Designing a minibinder for a nucleotidyl transferase domain

The starting design is an 83-residue helical minibinder, modelled against a polymerase nucleotidyl transferase domain-containing protein from Candidatus Glassbacteria.

Starting binder: MKSYVEQIKEKFLEIVGDKLSEELIEKIKEVFEEYSDEEIEEDVEEFIEDLLEVIKENGSLSSEVIKEIKFVLYFVSSEVLNQ

Target: MDNRIKRVLAELKVKLTQQYGARLQGVYLFGSYARNEADEESDVDILVVLDRVESYSEAINRSSEAISEISLKYGLTISRVFSTDKQWREDPTLFFLNVREEAIPV

The predicted pose of the binder on its target:
């Protein structure tokens, strides 16, 4: 994993911790960067695990400014998905199965 | 009691509906109408892929918005099917 991506992930962790506080259960890198298959057009895919998600729209909106700032600073696209801790641990869909298989804790 | 199809549709449109044209919303509703609860339970992945195909054909949404919509579909489907 190159130094630019390590810095992006470190800054993401700081900002997401500030925005969600005690709700934040984990941040995970997945997708092409986690698989070491990324190119210049690849998104940085992150899974944001919260203790609960009462409004998905609120979860999105709370981090949008932080995501935009980091994306602009480093010139790359950051994509985020939110899940509950239960979904992260137990959801049987192929999407979550694949994320669990490849995820790297941030 | 609302069906799984209806619950997923309501939750999905509540989250992303303001990003979608009325024409696209109607096409999305048509996809929901083609599925029963049993069909979604058997293969939620196929259901989501069918919806995403319709959404991608819109041509006006960025790849970032389409990816966010994909994540919302997985979230709400999981919430309804695995409660």
């Amino acid at each position: 994993m190159d130094n630019r991506i390590k810095r992006v992930l470190a800054e993401l962790k700081v900002k997401l911790t500030q925005q969600y506080g005690a709700r934040l259960q984990g941040v995970y890198l997945f997708g092409s960067y986690a698989r070491n298959e990324a190119d210049e057009e690849s998104d940085v895919d992150i899974l944001v695990v919260l203790d609960r998600v009462e409004s998905y729209s609120e979860a999105i909106n709370r981090s949008s400014e932080a995501i935009s700032e980091i994306s602009l600073k480093y010139g790359l696209t950051i994509s985020r998905v939110f899940s509950t801790d239960k979904q992260w641990r137990e959801d049987p869909t192929l999407f979550f199965l694949n994320v669990r298989e490849e995820a790297i804790p941030v | 009691m609302k069906s799984y199809v209806e619950q997923i549709k309501e939750k999905f449109l509540e989250i992303v509906g303001d990003k979608l044209s009325e024409e696209l919303i109607e096409k999305i509703k048509e996809v929901f109408e083609e599925y029963s609860d049993e069909e979604i339970e058997e293969d939620v992945e196929e259901f989501i892929e069918d919806l995403l195909e319709v959404i991608k054909e819109n041509g006006s949404l960025s790849s970032e918005v389409i990816k966010e919509i994909k994540f919302v579909l997985y979230f709400v489907s999981s919430e309804v099917l695995n409660q």

Binder helix 5 supplies most of the interface. Its K67 pairs with target D43 and D45, its F71, Y74 and F75 rest on a surface that includes target Y56, V81 and F95, and its S78 hydrogen-bonds to target Q87 and D91. Helices 1 and 4 and the terminal loop add further contacts. All structures and effects on binding here are computed rather than measured, so they may be mistaken.

Problem: The starting design is the first reference. What does E45→L, in binder helix 4, do to it?

Solution: Predicted affinity decreases. The glutamate lies against target L94 and hydrogen-bonds to its backbone. Leucine cannot form that bond, which may be why the variant has no reliable placement.

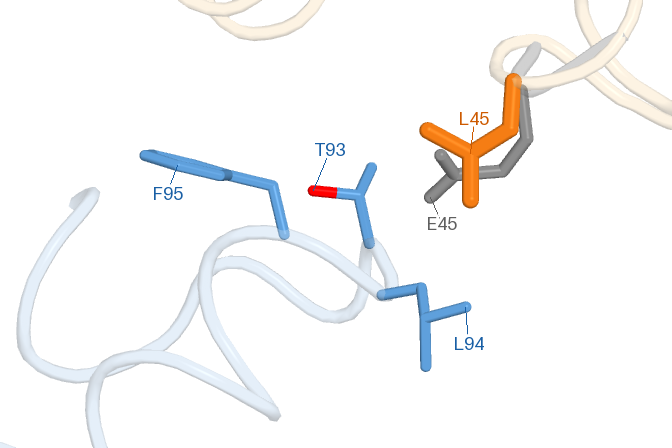
E45→L beside target T93, L94 and F95, with the old side chain gray, the new one orange and target residues blue. Throughout, dashed lines are the polar contacts of just the one model drawn; the text counts only contacts that most of the models share.

Problem: How does the charge reversal E79→K in helix 5 fare?

Solution: The variant is far less likely to bind, by the model. E79 only grazes target V53 and Q87, and the lysine variant cannot be placed with confidence, so the contacts leave this large loss unexplained.

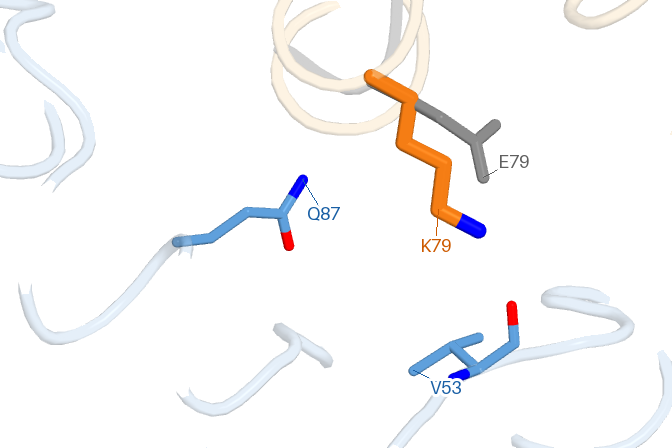
E79→K, laid onto the earlier design's pose, with target V53 and Q87.

Problem: What follows from E68→R, also in helix 5?

Solution: The modelled interaction gets much weaker. E68 rests against target I60, whereas arginine leaves the binding arrangement uncertain. Its extra length or opposite charge could be responsible.

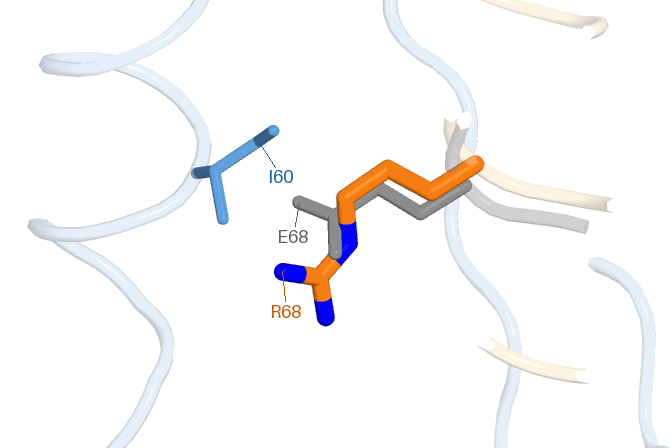
E68→R with target I60.

Problem: F71→Y adds a hydroxyl to a ring in helix 5. What happens?

Solution: Predicted affinity increases, and this variant becomes the reference. The ring keeps its contacts with target R80, V81 and F95, and now also meets F30 and hydrogen-bonds to D45. Tyrosine seems to suit a site that offers both ring packing and a carboxylate to accept a hydrogen bond.

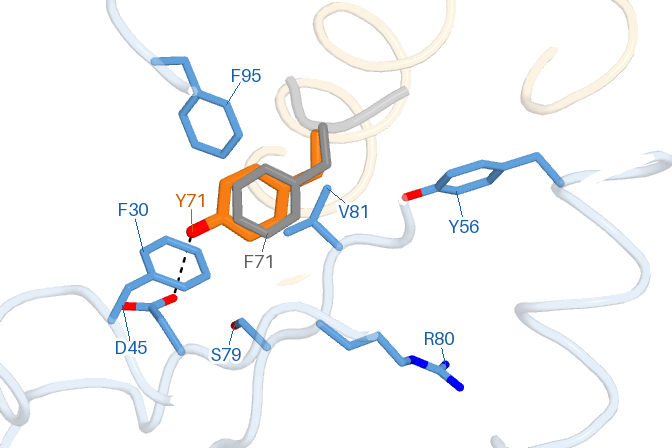
F71→Y among target residues including F30, D45, R80, V81 and F95.

Problem: What is the effect of V72→P at the next position?

Solution: It is computed to be favorable, and joins Y71 in the reference. Proline sits against target Y56 as valine does, while binder K67 gains packing against target D43. Proline often disrupts helices, but here it may adjust the backbone in a useful way.

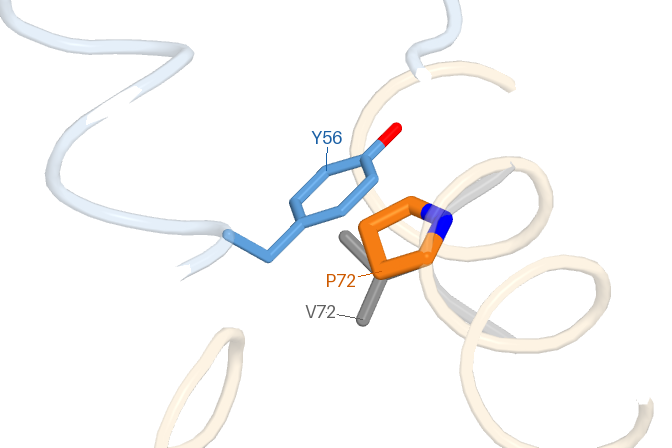
V72→P with target Y56.

Problem: Y74→F removes a hydroxyl from helix 5. Does it matter?

Solution: Predicted affinity falls sharply. Both rings contact target F95. Elsewhere, binder K67 loses its packing against target D43, and binder E45 gains contact with target T93. This suggests a shifted interface, though no contact reveals the hydroxyl's own role.

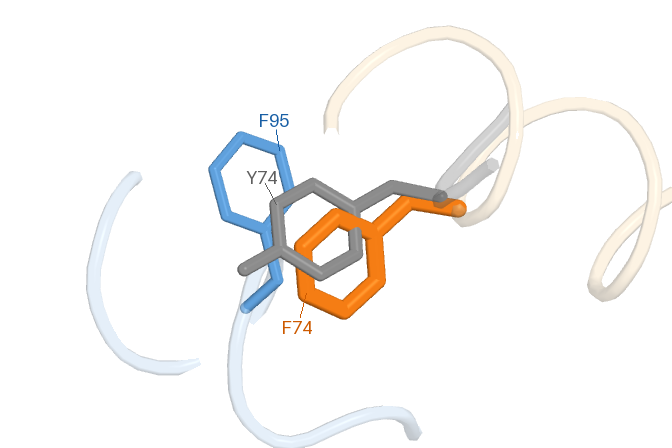
Y74→F with target F95.

Problem: How does S78→N in helix 5 compare with the reference?

Solution: It is computed to be strongly unfavorable. Serine fits against target Q87 and hydrogen-bonds to both Q87 and D91. Asparagine yields no dependable pose, perhaps because it is too large to reproduce that geometry.

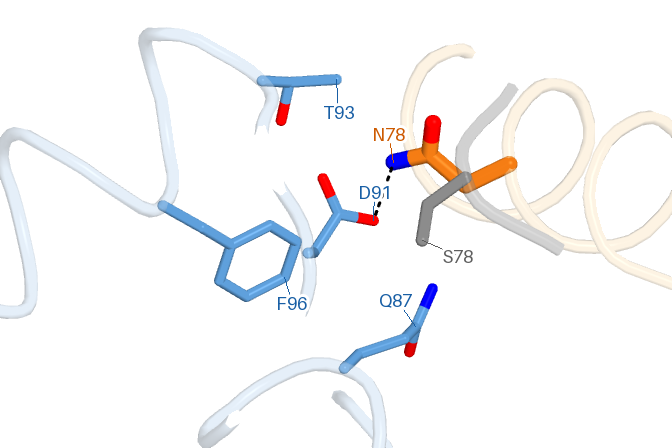
S78→N with target Q87, D91, T93 and F96.

Problem: What does an aromatic ring in helix 4, E45→Y, do?

Solution: The modelled interaction weakens greatly. Tyrosine still touches target L94 but lacks the hydrogen bond to its backbone, suggesting that packing alone is not enough here.

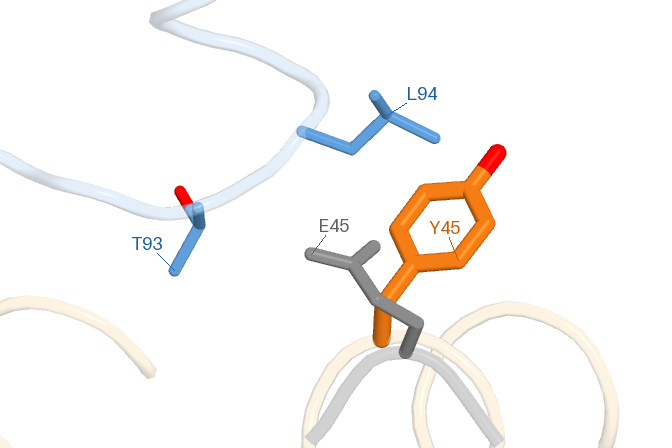
E45→Y with target T93 and L94.

Problem: What about a positive charge there, E45→K?

Solution: By the model, binding becomes far less likely, and the binder's placement is uncertain. A lysine side chain donates hydrogen bonds, so it probably cannot replace glutamate as an acceptor for the backbone of target L94.

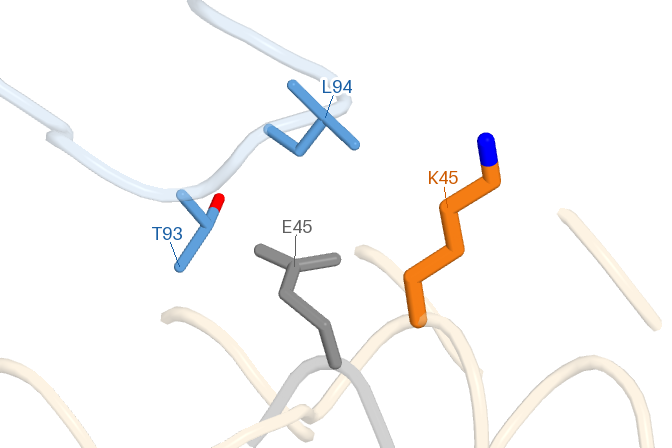
E45→K with target T93 and L94.

Problem: How does the much smaller side chain of E45→A fare?

Solution: Predicted affinity drops steeply, with no trustworthy pose. Alanine cannot make the side-chain bond to target L94 either, and its small size argues against crowding as the common cause of the losses here.

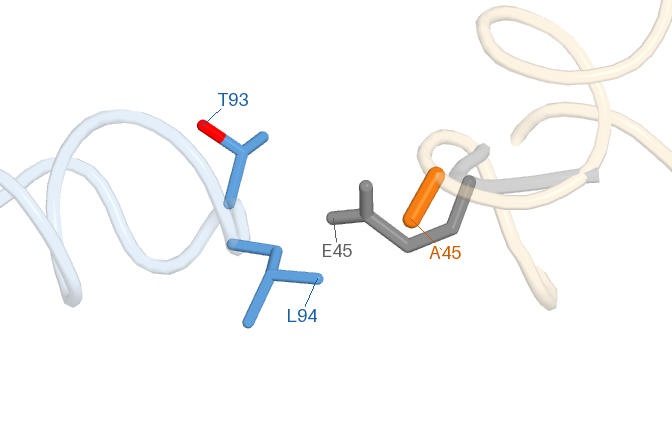
E45→A with target T93 and L94.

Problem: What does E14→L in helix 1 change?

Solution: Predicted affinity is about the same, and the reference stays. E14 just brushes target S57 and leucine makes no lasting contact, so little appears to be at stake.

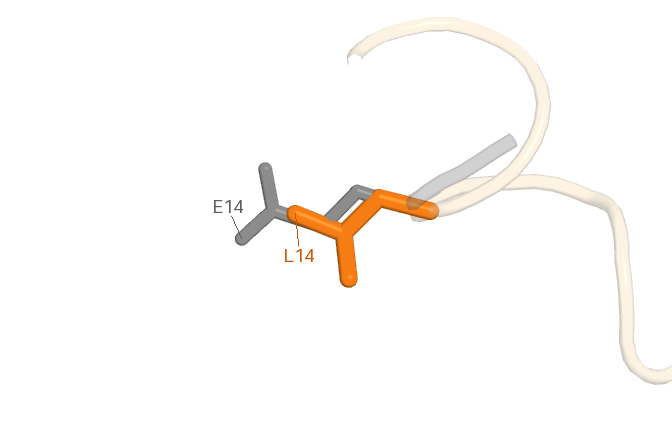
E14→L, with no target residue close enough to draw.

Problem: F75→L exchanges one hydrophobic residue for another in helix 5. What results?

Solution: The modelled interaction gets far weaker. F75 lies against target V53, Y56, S83 and Q87, with a backbone hydrogen bond to Q87. The leucine variant has no convincing pose, plausibly because a smaller side chain cannot span this surface.

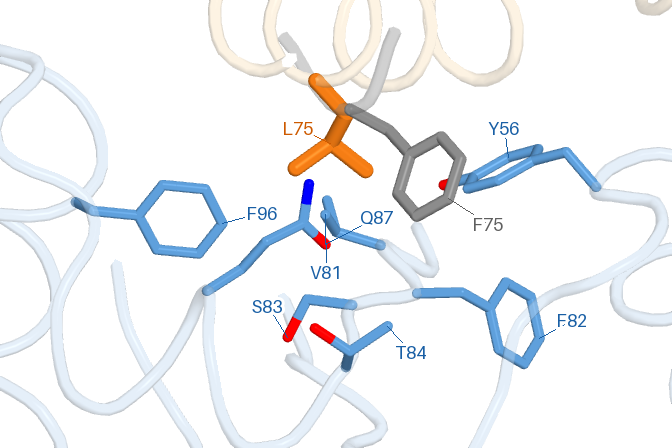
F75→L among target residues including Y56, V81, S83 and Q87.

Problem: What does E64→S, early in helix 5, do?

Solution: The variant is more likely to bind, by the model, and becomes the reference. Glutamate packs against target T77, while serine only skims D43 and T77. Reduced contact does not itself explain the gain, but removing a negative charge near target D43 may ease repulsion.

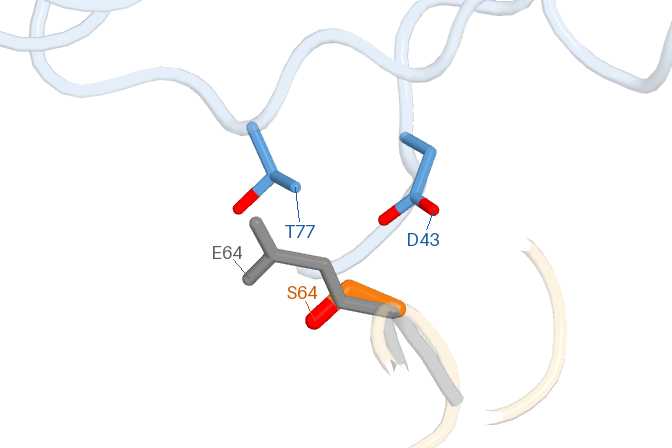
E64→S with target D43 and T77.

Problem: I15→F enlarges a hydrophobic side chain in helix 1. What is the outcome?

Solution: The substitution is computed to be highly unfavorable. Phenylalanine keeps isoleucine's contact with target Y56 and adds S57. The ring may be too bulky for a good fit, although the contacts do not show this.

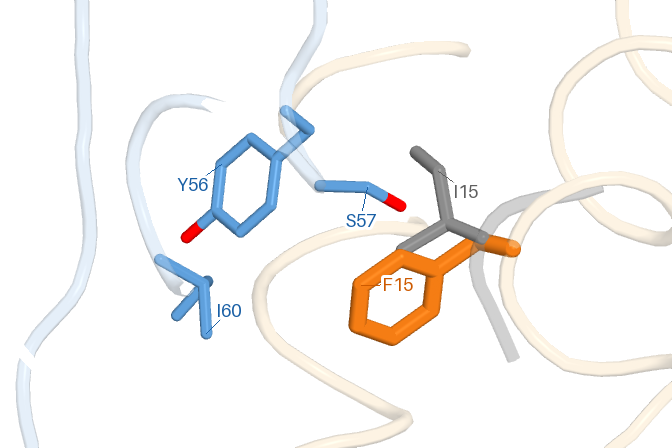
I15→F with target Y56, S57 and I60.

Problem: How does L20→I, in a binder loop, compare?

Solution: The modelled interaction is essentially unchanged, so the reference keeps leucine. Neither side chain holds a steady contact with the target.

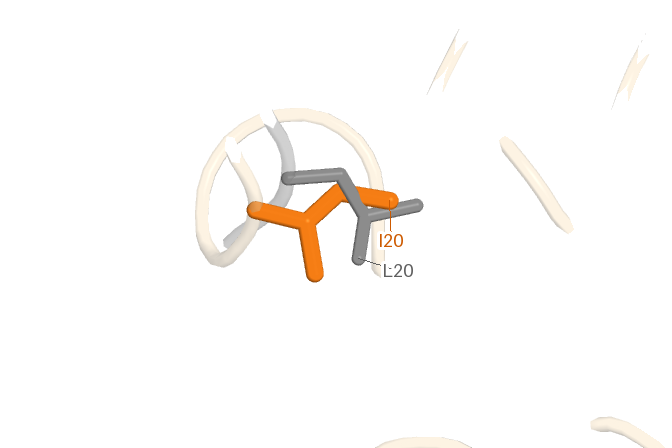
L20→I, with no target residue near enough to show.

Problem: What comes of reversing a charge in helix 1 with E14→K?

Solution: Binding is about as likely as before, by the model, and the substitution is not kept. Both residues make only glancing contact with target S57, consistent with a tolerant position at the rim.

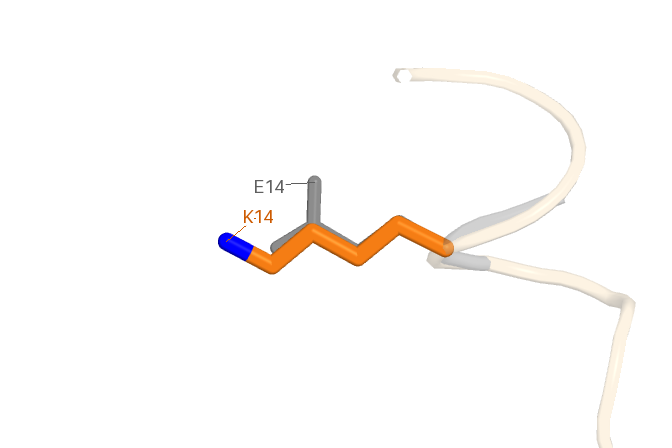
E14→K, with no target residue within drawing range.

Problem: What happens when E79→Q neutralizes a charge in helix 5?

Solution: Predicted affinity holds roughly level, and the reference stands. Glutamine grazes target V53 and Q87 just as glutamate does. The negative charge seems dispensable, so the loss with E79→K more likely reflects lysine's positive charge or shape.

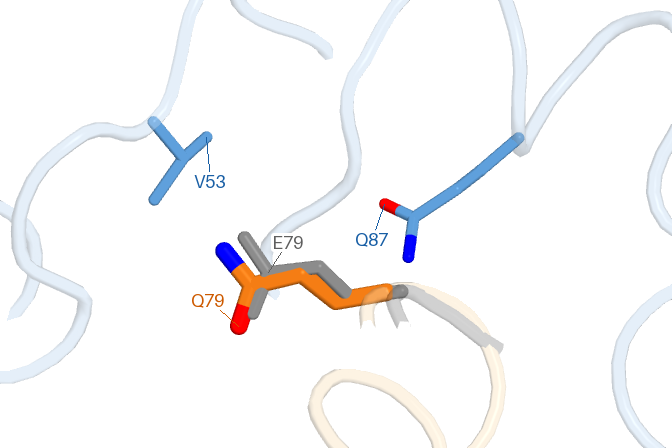
E79→Q with target V53 and Q87.

The best design overall is F71→Y + V72→P + E64→S. It has a confidently modelled interface and is far more likely to bind than the starting design, by the model.

Final binder: MKSYVEQIKEKFLEIVGDKLSEELIEKIKEVFEEYSDEEIEEDVEEFIEDLLEVIKENGSLSSSVIKEIKYPLYFVSSEVLNQ

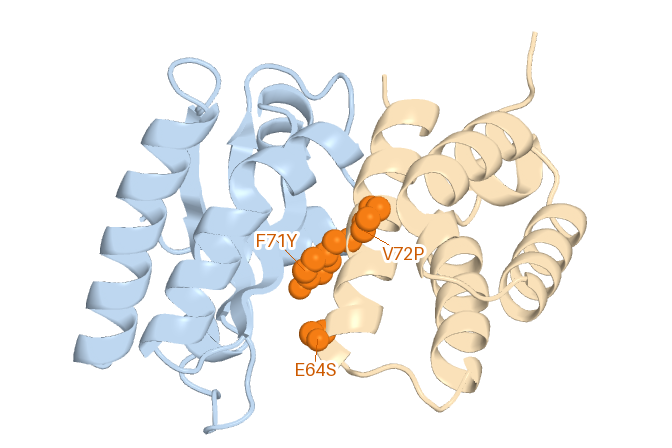
The whole final complex, with the target pale blue, the binder pale orange and the substituted side chains S64, Y71 and P72 as orange spheres.

For this target, the predictions favor an interface carried by binder helix 5 and its aromatic residues. Tyrosine at 71 combines packing with a hydrogen bond to target D45, tyrosine at 74 meets target F95, and phenylalanine at 75 spans the surface from target Y56 to Q87. Proline is preferred to valine at 72, and small, neutral serine to glutamate at 64.

The favored polar anchors are binder E45, bonded to the backbone of target L94, and the compact binder S78, bonded to target Q87 and D91. Binder K67 forms salt bridges with target D43 and D45, and binder N82 bonds to target D91, though no variant tests either position.

The predictions argue against replacing binder E45 with leucine, tyrosine, lysine or alanine, against removing the hydroxyl at 74 or the ring at 75, and against the larger phenylalanine at 15 or asparagine at 78. They also disfavor arginine at 68 and lysine at 79, while tolerating glutamine at 79 and the substitutions tried at 14 and 20.